Designing a nanobody against a MoaD/ThiS family protein

How does a binder grip a surface where greasy side chains mingle with charged and polar ones? Covering hydrophobic groups is usually favorable, but any polar group buried alongside them needs a new partner to replace water. That is the problem posed by this MoaD/ThiS family protein from Geobacteraceae, whose site spans a strand, nearby loops and the end of a helix. Every structure and outcome below is computed from a model of the interface, and none is measured.

The target sequence is: MAVGNSNMQITVKLYGSLCIGRFNSALCEYPDHCTVLTIVKSLGIPSEYLIRLRNGSHVQFDEVVQDGDTISLLPMLDGG

The starting nanobody sequence is: QVQLVESGGGLVQAGGSLRLSCAASGLTFSDYALGWFRQAPGKEREFVAAINTDGIKVYADSVKGRFTISRDNSKNTQYLQMNSLKPEDTAVYYCAATLSSTFYMLGSYDYWGQGTQVTVSS

Co-folded model of the target and the binder:
């Protein structure tokens, strides 16, 4: 258990409409390990119809994120 | 009667360090997301760093790896540690507070300090 000294640095990249009013890329620091879902919710990003990549590979919301990861979030385009 | 007061600005050589402080009265920082913004002459105010109530930190690309935001809720104060300073960091730096979940956005901020000047000479 890391108490009082847990720091995890994650690069979050937002694509398409997700970056409008937000950011394209930012360095985020979390006090402890977390899942992709925690990152998405903590940044106020809608979780529905969301493509999630961890270091370029598709992952589920419950994927545990590690220090130094790049999490890329893209809106899923419906067949329109 | 909310007041946010920045301090710690000044003149420093490139490669040097400064620590900015922001103390608040009239609101309890522990309830707020806190941010630092800066404005260089002739430019628009831009985001630098922010920290929310859960301790999540967000940094602009231009300062990542060099600046660290922190807060001390017991002193109702937030800090910006600025290392490896560059002439491009020269600006007035503003402390800000918001209740919004989009704490990385300038438009989300309701309370602002008066600013403190940081000048980085080459």
């Amino acid at each position: 258990m890391a108490v009082g000294n847990s720091n995890m640095q994650i690069t979050v990249k937002l694509y398409g409409s997700l970056c409008i009013g937000r950011f394209n890329s930012a360095l985020c620091e979390y006090p402890d390990h977390c899942t992709v879902l925690t990152i998405v919710k903590s940044l106020g990003i809608p979780s529905e119809y969301l493509i999630r990549l961890r270091n370029g590979s598709h992952v589920q919301f419950d994927e545990v994120v590690q220090d130094g990861d790049t999490i890329s979030l893209l809106p899923m385009l419906d067949g329109g | 009667q909310v007041q946010l007061v920045e301090s710690g600005g000044g003149l420093v050589q490139a490669g040097g360090s400064l620590r900015l402080s922001c103390a608040a009265s009239g609101l309890t920082f522990s309830d707020y997301a806190l941010g630092w913004f800066r404005q260089a002459p002739g430019k628009e105010r831009e985001f630098v760093a922010a920290i929310n109530t859960d301790g999540i930190k967000v940094y602009a690309d231009s300062v990542k790896g060099r600046f660290t935001i922190s807060r001390d809720n017991s002193k109702n104060t937030q800090y910006l540690q600025m290392n490896s300073l560059k002439p491009e960091d020269t600006a007035v730096y503003y402390c800000a507070a918001t209740l919004s979940s989009t704490f990385y956005m300038l438009g989300s901020y309701d309370y602002w300090g008066q600013g403190t000047q940081v000048t980085v000479s080459s």

Residues are numbered sequentially along each chain, without an antibody numbering scheme. Substitutions are always in the binder, and each variant is built on and compared with the current lead, initially the starting nanobody.

1. In the binder's CDR3 loop, Tyr104 lies against target Arg22, Phe23 and Leu43 and hydrogen-bonds to the Leu43 backbone, while Met105 touches target Gly21. Is changing Tyr104 to Gln and Met105 to Phe predicted to be better, worse or a tie? Worse. The model finds no reliable binding pose. Polar glutamine may be a poor cover for Phe23 and Leu43, though either substitution could be responsible.

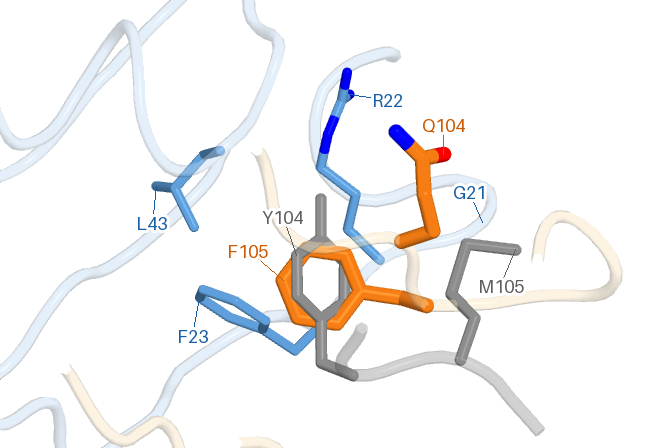
Tyr104 to Gln and Met105 to Phe near target Gly21, Arg22, Phe23 and Leu43, with old side chains gray, new ones orange and target residues blue. Dashes in these pictures mark polar contacts in a single prediction; some don't hold up in repeat predictions, and the text doesn't count them.

2. In CDR2, Ile56 rests on target Tyr30 and Val58 on target Cys28. Would you expect Ile56 to Trp with Val58 to Met to weaken binding? Yes, the prediction is much weaker, with no dependable pose. Both replacements are hydrophobic, so shape is the likelier trouble: larger side chains may not fit where compact, branched ones lie against the target strand.

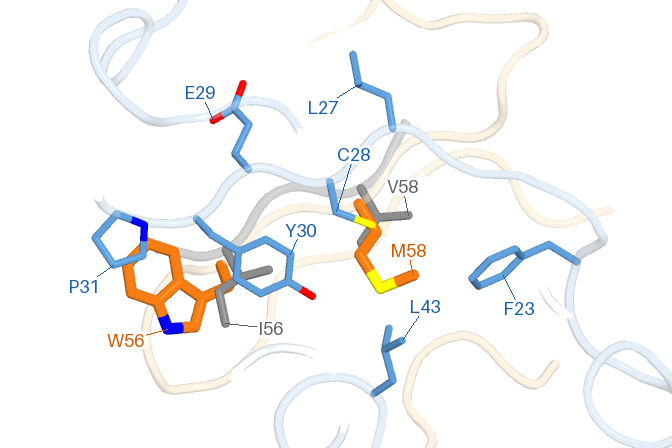
Ile56 to Trp and Val58 to Met beside target Leu27, Cys28, Glu29 and Tyr30.

3. The next variant combines Val58 to Met, at the contact with target Cys28, and Tyr104 to Gln, at the contact with target Arg22, Phe23 and Leu43. Is it worth synthesizing for tighter binding? No, it is predicted to bind worse and cannot be placed with confidence. Both substitutions have appeared in other losing pairs, so the blame cannot be divided.

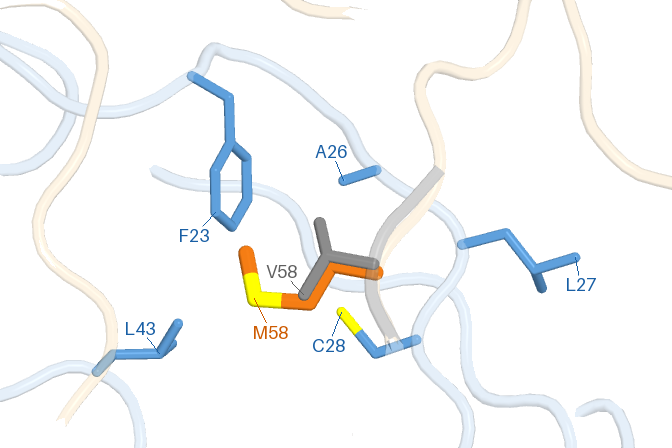
Val58 to Met near target Phe23, Leu27 and Cys28.

4. Tyr59 in CDR2 pairs its backbone with target Leu27 and leans on that residue, while Tyr104 covers target Arg22, Phe23 and Leu43. How does Tyr59 to Leu with Tyr104 to Leu rank: better, worse or tied? Far better in the prediction, and it becomes the current lead. Leu59 keeps only the backbone bond. Leu104 nestles against target Phe23, Ser42 and Leu43 and forms a backbone hydrogen bond with Ser42. Binder Phe47 now reaches Phe23, Asp61 bonds to the backbone of target Ser25, and Thr102 meets target Gly44. Binder Lys57 stops resting on target Glu29, and Met105 leaves Gly21. The smaller leucine at 104 plausibly lets CDR3 settle closer, although the gain belongs to the pair.

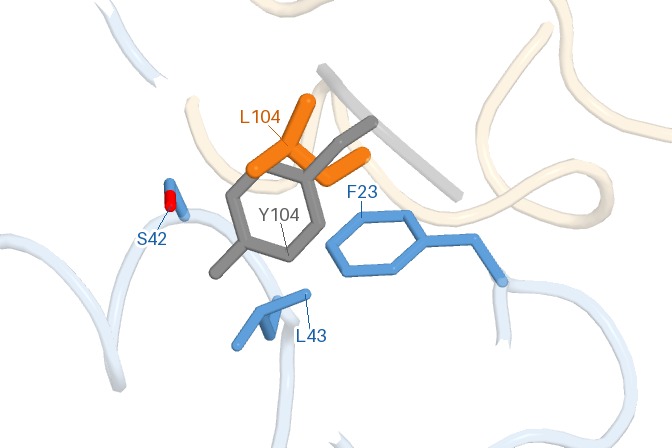
Tyr104 to Leu among target Phe23, Ser42 and Leu43, with the earlier binder superimposed on the variant's pose.

5. Ser101 in CDR3 only grazes target Lys41 and Ser42, whereas Leu104 sits against target Phe23, Ser42 and Leu43. Might Ser101 to Ile with Leu104 to Phe make a weaker binder? Yes, far weaker by the model, which settles on no clear pose. Phenylalanine keeps the hydrophobic character, but its rigid ring may be too large for the arrangement leucine allows.

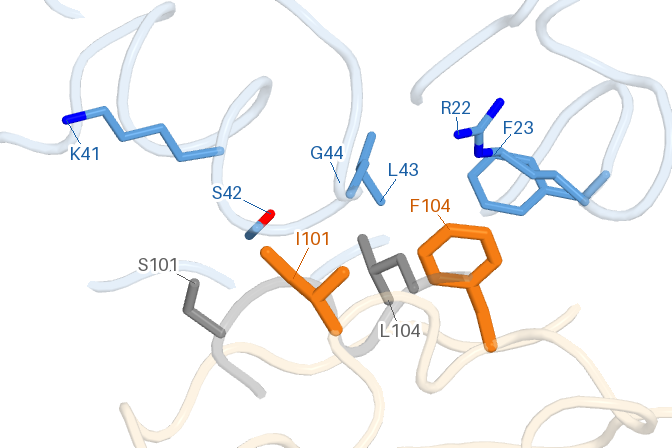
Ser101 to Ile and Leu104 to Phe near target Phe23, Lys41, Ser42 and Leu43.

6. Val58 touches target Cys28, and Phe103 in CDR3 lies on target Ser42, their backbones hydrogen-bonded. Does Val58 to Ala with Phe103 to Asn merit making? No, predicted binding is far worse and the pose is uncertain. Both substitutions remove hydrophobic surface. Asparagine could in principle make the same backbone bond, but the ring may help hold the loop in position.

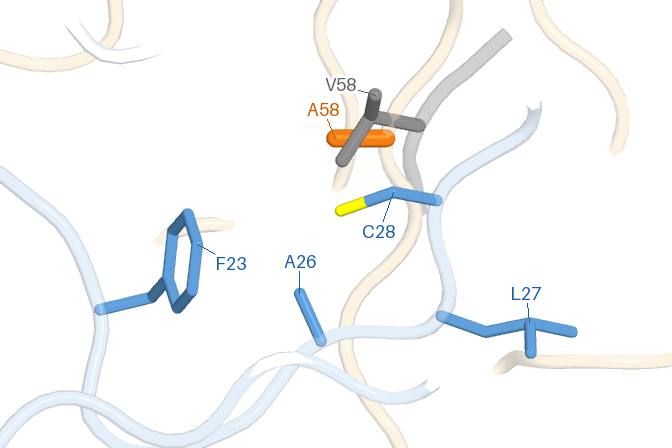
Val58 to Ala near target Phe23, Ala26, Leu27 and Cys28.

7. Asp54 in CDR2 just brushes target Pro31. Changing Asp54 to Trp comes with Leu104 to Thr, at the patch formed by target Phe23, Ser42 and Leu43. Better, worse or a tie? Far worse, as computed, and no convincing complex emerges. Threonine is shorter and more polar than leucine and may leave the patch poorly covered, though the bulky tryptophan could also interfere.

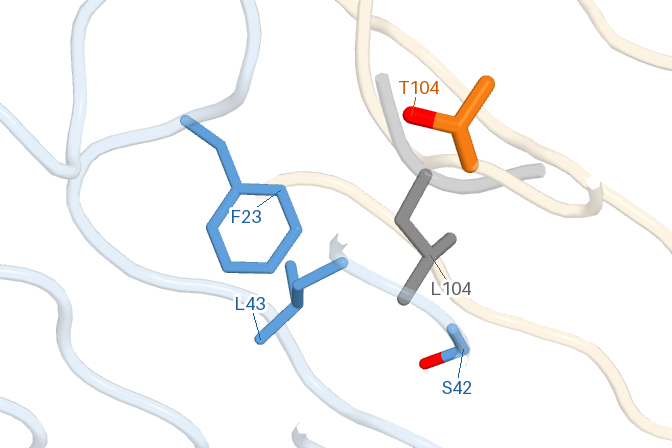
Leu104 to Thr by target Phe23, Ser42 and Leu43, with the variant superimposed on the earlier design's pose.

8. Thr53 in CDR2 has no lasting contact with the target, while Leu104 bonds through its backbone to target Ser42. Do you suppose Thr53 to Leu with Leu104 to Pro weakens binding? Yes, the predicted loss is large, and the pose is unresolved. Proline lacks a backbone NH and restricts the loop's shape, either of which could upset the pairing with Ser42.

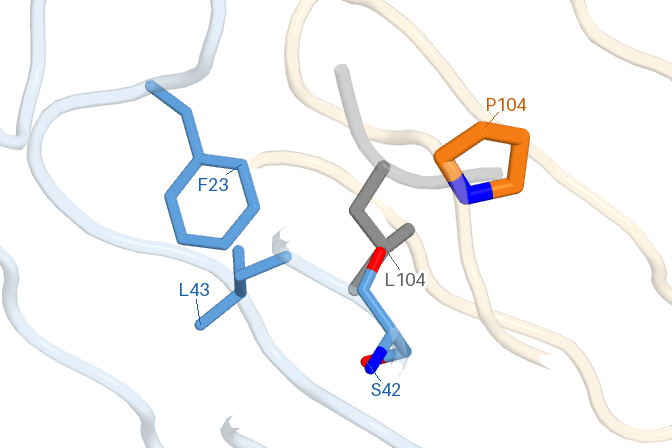
Leu104 to Pro by target Phe23, Ser42 and Leu43, with the variant superimposed on the earlier design's pose.

9. Leu59 pairs with the backbone of target Leu27, and Phe103 with that of target Ser42. Would Leu59 to Tyr with Phe103 to Asn be worth making? No, it is expected to bind far worse, with no trustworthy pose. Tyrosine at 59 was compatible with the starting complex, so suspicion falls more on Asn103, which variant 6 also carries.

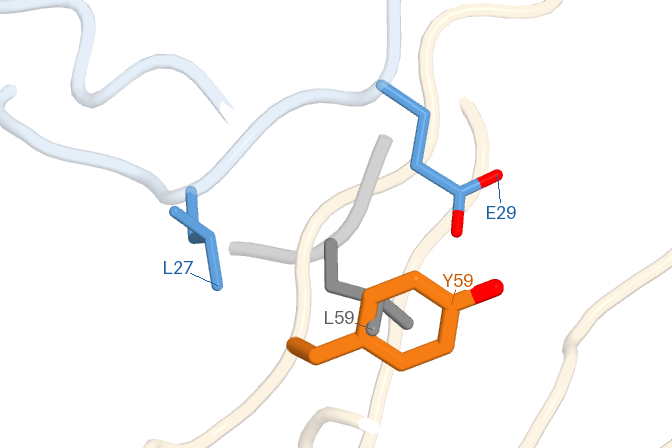
Leu59 to Tyr beside target Leu27 and Glu29.

10. Leu106 in CDR3 lies on target Gly21 and bonds to its backbone, and Leu104 covers target Phe23 and Leu43. Where would you place Leu104 to Tyr with Leu106 to Glu: ahead, behind or level? Far behind in predicted binding, and the model cannot place it reliably. Glutamate may bring an unpartnered charge against Gly21. Tyrosine served at 104 in the starting design but may not suit the lead's arrangement.

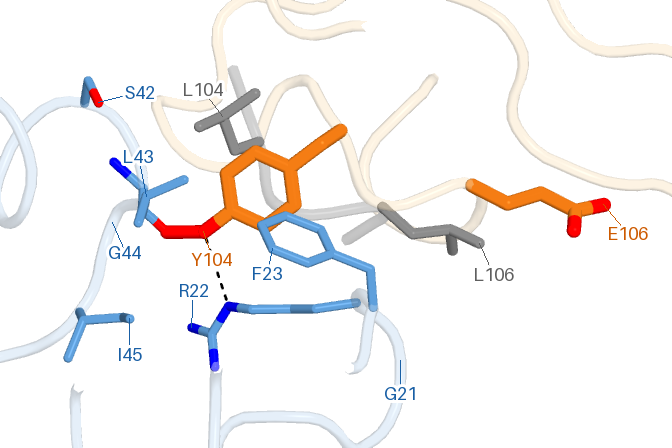
Leu104 to Tyr and Leu106 to Glu near target Gly21, Phe23, Ser42 and Leu43.

11. Thr102 in CDR3 rests on target Gly44, and Leu59 pairs with target Leu27. Does Leu59 to Tyr with Thr102 to Asp weaken predicted binding? Yes, it does. Tyr59 keeps the backbone bond, and Asp102 stays on Gly44 while forming a salt bridge with target Arg22. However, binder Phe103 shifts from target Ser42 to Leu43, losing its backbone bond, and Asp61 loses its backbone bond to target Ser25. An exposed salt bridge apparently does not repay those losses.

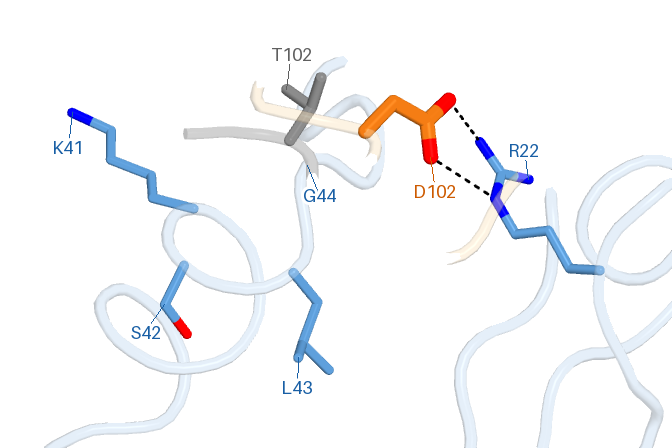
Thr102 to Asp near target Arg22, Ser42, Leu43 and Gly44.

12. Leu59 offers target Leu27 only a backbone bond, and Met105 now lies against target Arg22, Leu43 and Gly44. If tighter binding is the goal, is Leu59 to Trp with Met105 to Phe worth synthesizing? Yes, it is predicted to bind better and becomes the current lead. Trp59 keeps the bond and spreads over target Leu27 and Glu29, while Phe105 covers Gly21 and Arg22. Binder Thr102 gains contact with target Leu43 and a hydrogen bond to the Lys41 backbone. Broad rings likely suit these surfaces, though neither substitution is tested alone. Phe105 also appeared in variant 1, which makes Gln104 the stronger suspect there.

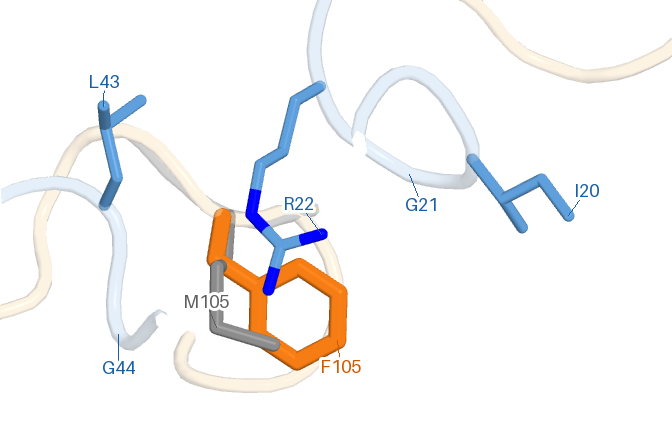
Met105 to Phe near target Gly21, Arg22, Leu43 and Gly44.

13. Gly55 in CDR2 skims target Glu29 and Pro31, as Ser101 does target Lys41 and Ser42. Is Gly55 to Phe with Ser101 to Val better, worse or a tie? About a tie in the prediction, so the current lead stays. The new side chains hardly engage those residues either. Both positions seem to lie at the rim, where extra hydrophobic bulk finds little to cover.

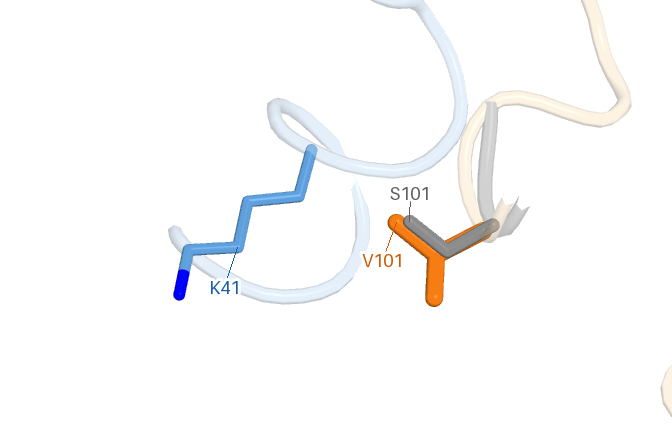
Ser101 to Val beside target Lys41.

14. Lys57 in CDR2 pairs its backbone with target Glu29, and Phe103 lies on and bonds to target Ser42. Would Lys57 to Tyr with Phe103 to Ala loosen the modeled grip? Yes, greatly, leaving no credible pose. Removing the ring at 103 again accompanies a large loss, although taking away a positive charge near Glu29 may also matter.

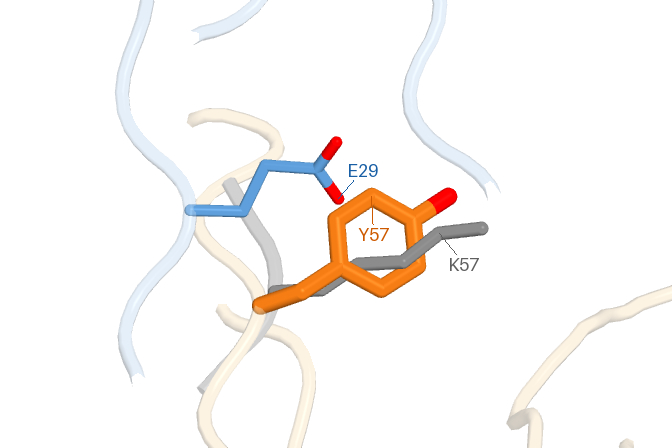
Lys57 to Tyr beside target Glu29.

15. Ser101 sits at the fringe by target Lys41 and Ser42, and Leu104 against target Phe23, Ser42 and Leu43. Is Ser101 to Gly with Leu104 to Tyr a candidate for synthesis? No, computed binding is far worse and the pose is in doubt. Glycine may loosen the loop, but since 101 tolerates valine, the likelier cause is again a ring at 104 crowding this arrangement.

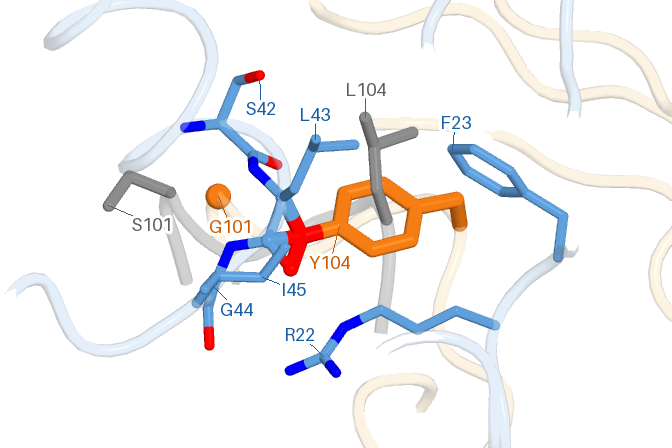
Ser101 to Gly and Leu104 to Tyr near target Phe23, Ser42 and Leu43.

16. Ile56 rests on target Tyr30, and Leu106 touches and bonds to target Gly21. Would you call Ile56 to Val with Leu106 to Ile better, worse or even? Better, the model predicts, and this becomes the current lead. Val56 and Ile106 keep the same partners, including the backbone bond to Gly21, so the contacts do not explain the gain. A subtly better fit is possible.

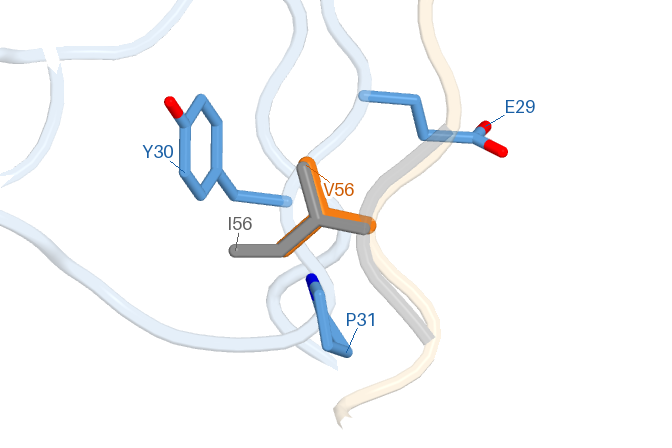
Ile56 to Val beside target Glu29, Tyr30 and Pro31.

17. Thr102 hydrogen-bonds to the backbone of target Lys41 and touches Leu43 and Gly44, while Ser101 makes glancing contact with Lys41 and Ser42. Should Ser101 to Asn with Thr102 to Phe be expected to weaken binding? Yes, the prediction is weaker. Asn101 remains peripheral, and Phe102 keeps only the Gly44 contact. Binder Asp61 also loses a hydrogen bond to target Ser25. Threonine's small size and hydroxyl probably suit the helix end better than a ring does.

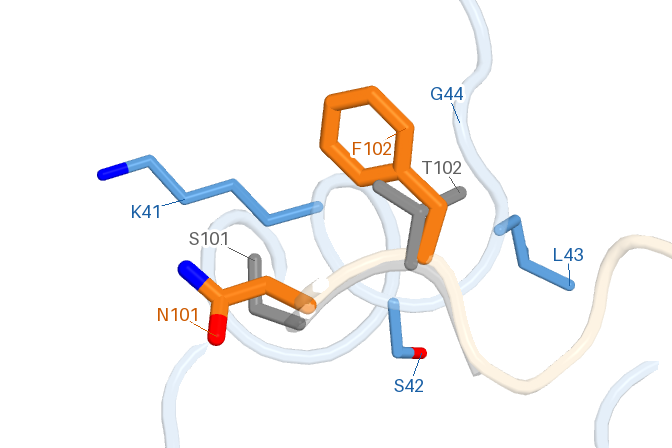
Ser101 to Asn and Thr102 to Phe near target Lys41, Ser42, Leu43 and Gly44.

18. Ser101 scarcely meets target Lys41 and Ser42, while Leu104 covers target Phe23 and Leu43 and bonds to Ser42. Is Ser101 to Tyr with Leu104 to Gln worth the synthesis? No, it is predicted to bind far worse and has no well-defined pose. Glutamine is near leucine in size but would put a polar amide against hydrophobic side chains. Tyr101 may contribute too.

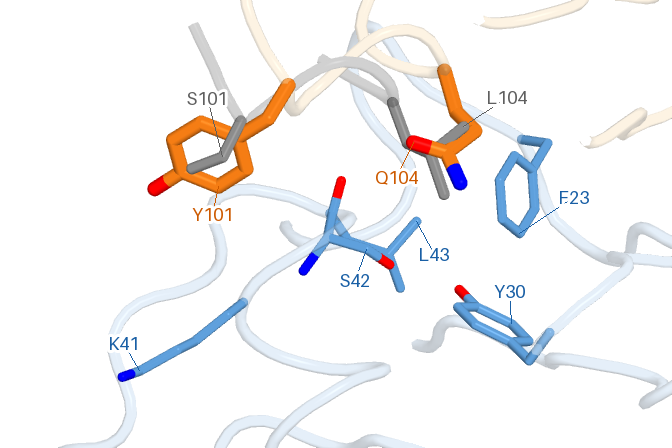
Ser101 to Tyr and Leu104 to Gln near target Phe23, Lys41, Ser42 and Leu43.

The best design overall is variant 16, which carries Ile56 to Val, Tyr59 to Trp, Tyr104 to Leu, Met105 to Phe and Leu106 to Ile. It is predicted to bind far better than the starting nanobody, with a confidently modeled interface.

Its sequence is: QVQLVESGGGLVQAGGSLRLSCAASGLTFSDYALGWFRQAPGKEREFVAAINTDGVKVWADSVKGRFTISRDNSKNTQYLQMNSLKPEDTAVYYCAATLSSTFLFIGSYDYWGQGTQVTVSS

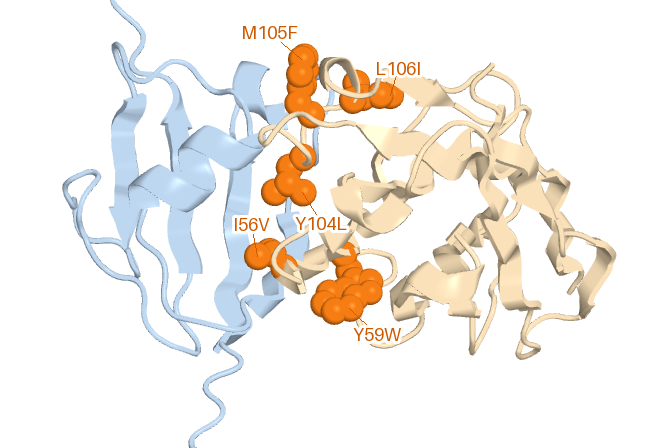
The whole final complex, with the target pale blue, the binder pale orange and the side chains that differ from the start as orange spheres.

What does this target want from a binder? The predictions favor backbone pairing in two regions, supported by well-fitted side chains. Along the target strand, binder Lys57, Trp59 and Asp61 bond to Glu29, Leu27 and Ser25. Compact hydrophobic residues at 56 and 58 suit target Tyr30 and Cys28, a broad ring at 59 covers Leu27 and Glu29, and framework Phe47 and Lys64 rest on target Phe23 and Leu27.

In CDR3, the predictions favor a small hydrogen-bonding threonine at 102 by target Lys41, phenylalanine at 103 on Ser42, and leucine at 104 against Phe23 and Leu43, with both 103 and 104 bonded to the Ser42 backbone. A ring at 105 and a branched aliphatic residue at 106 cover target Gly21, the ring also reaching Arg22.

Because every substitution came in a pair, the cautions are inferences. The models disfavor replacing Leu104 with aromatic or polar residues or proline, removing the ring at 103, enlarging 56 and 58 together, and putting an acid at 106. They also argue against trading backbone bonds for an exposed salt bridge, and show little reward for added bulk at the rim positions 55 and 101.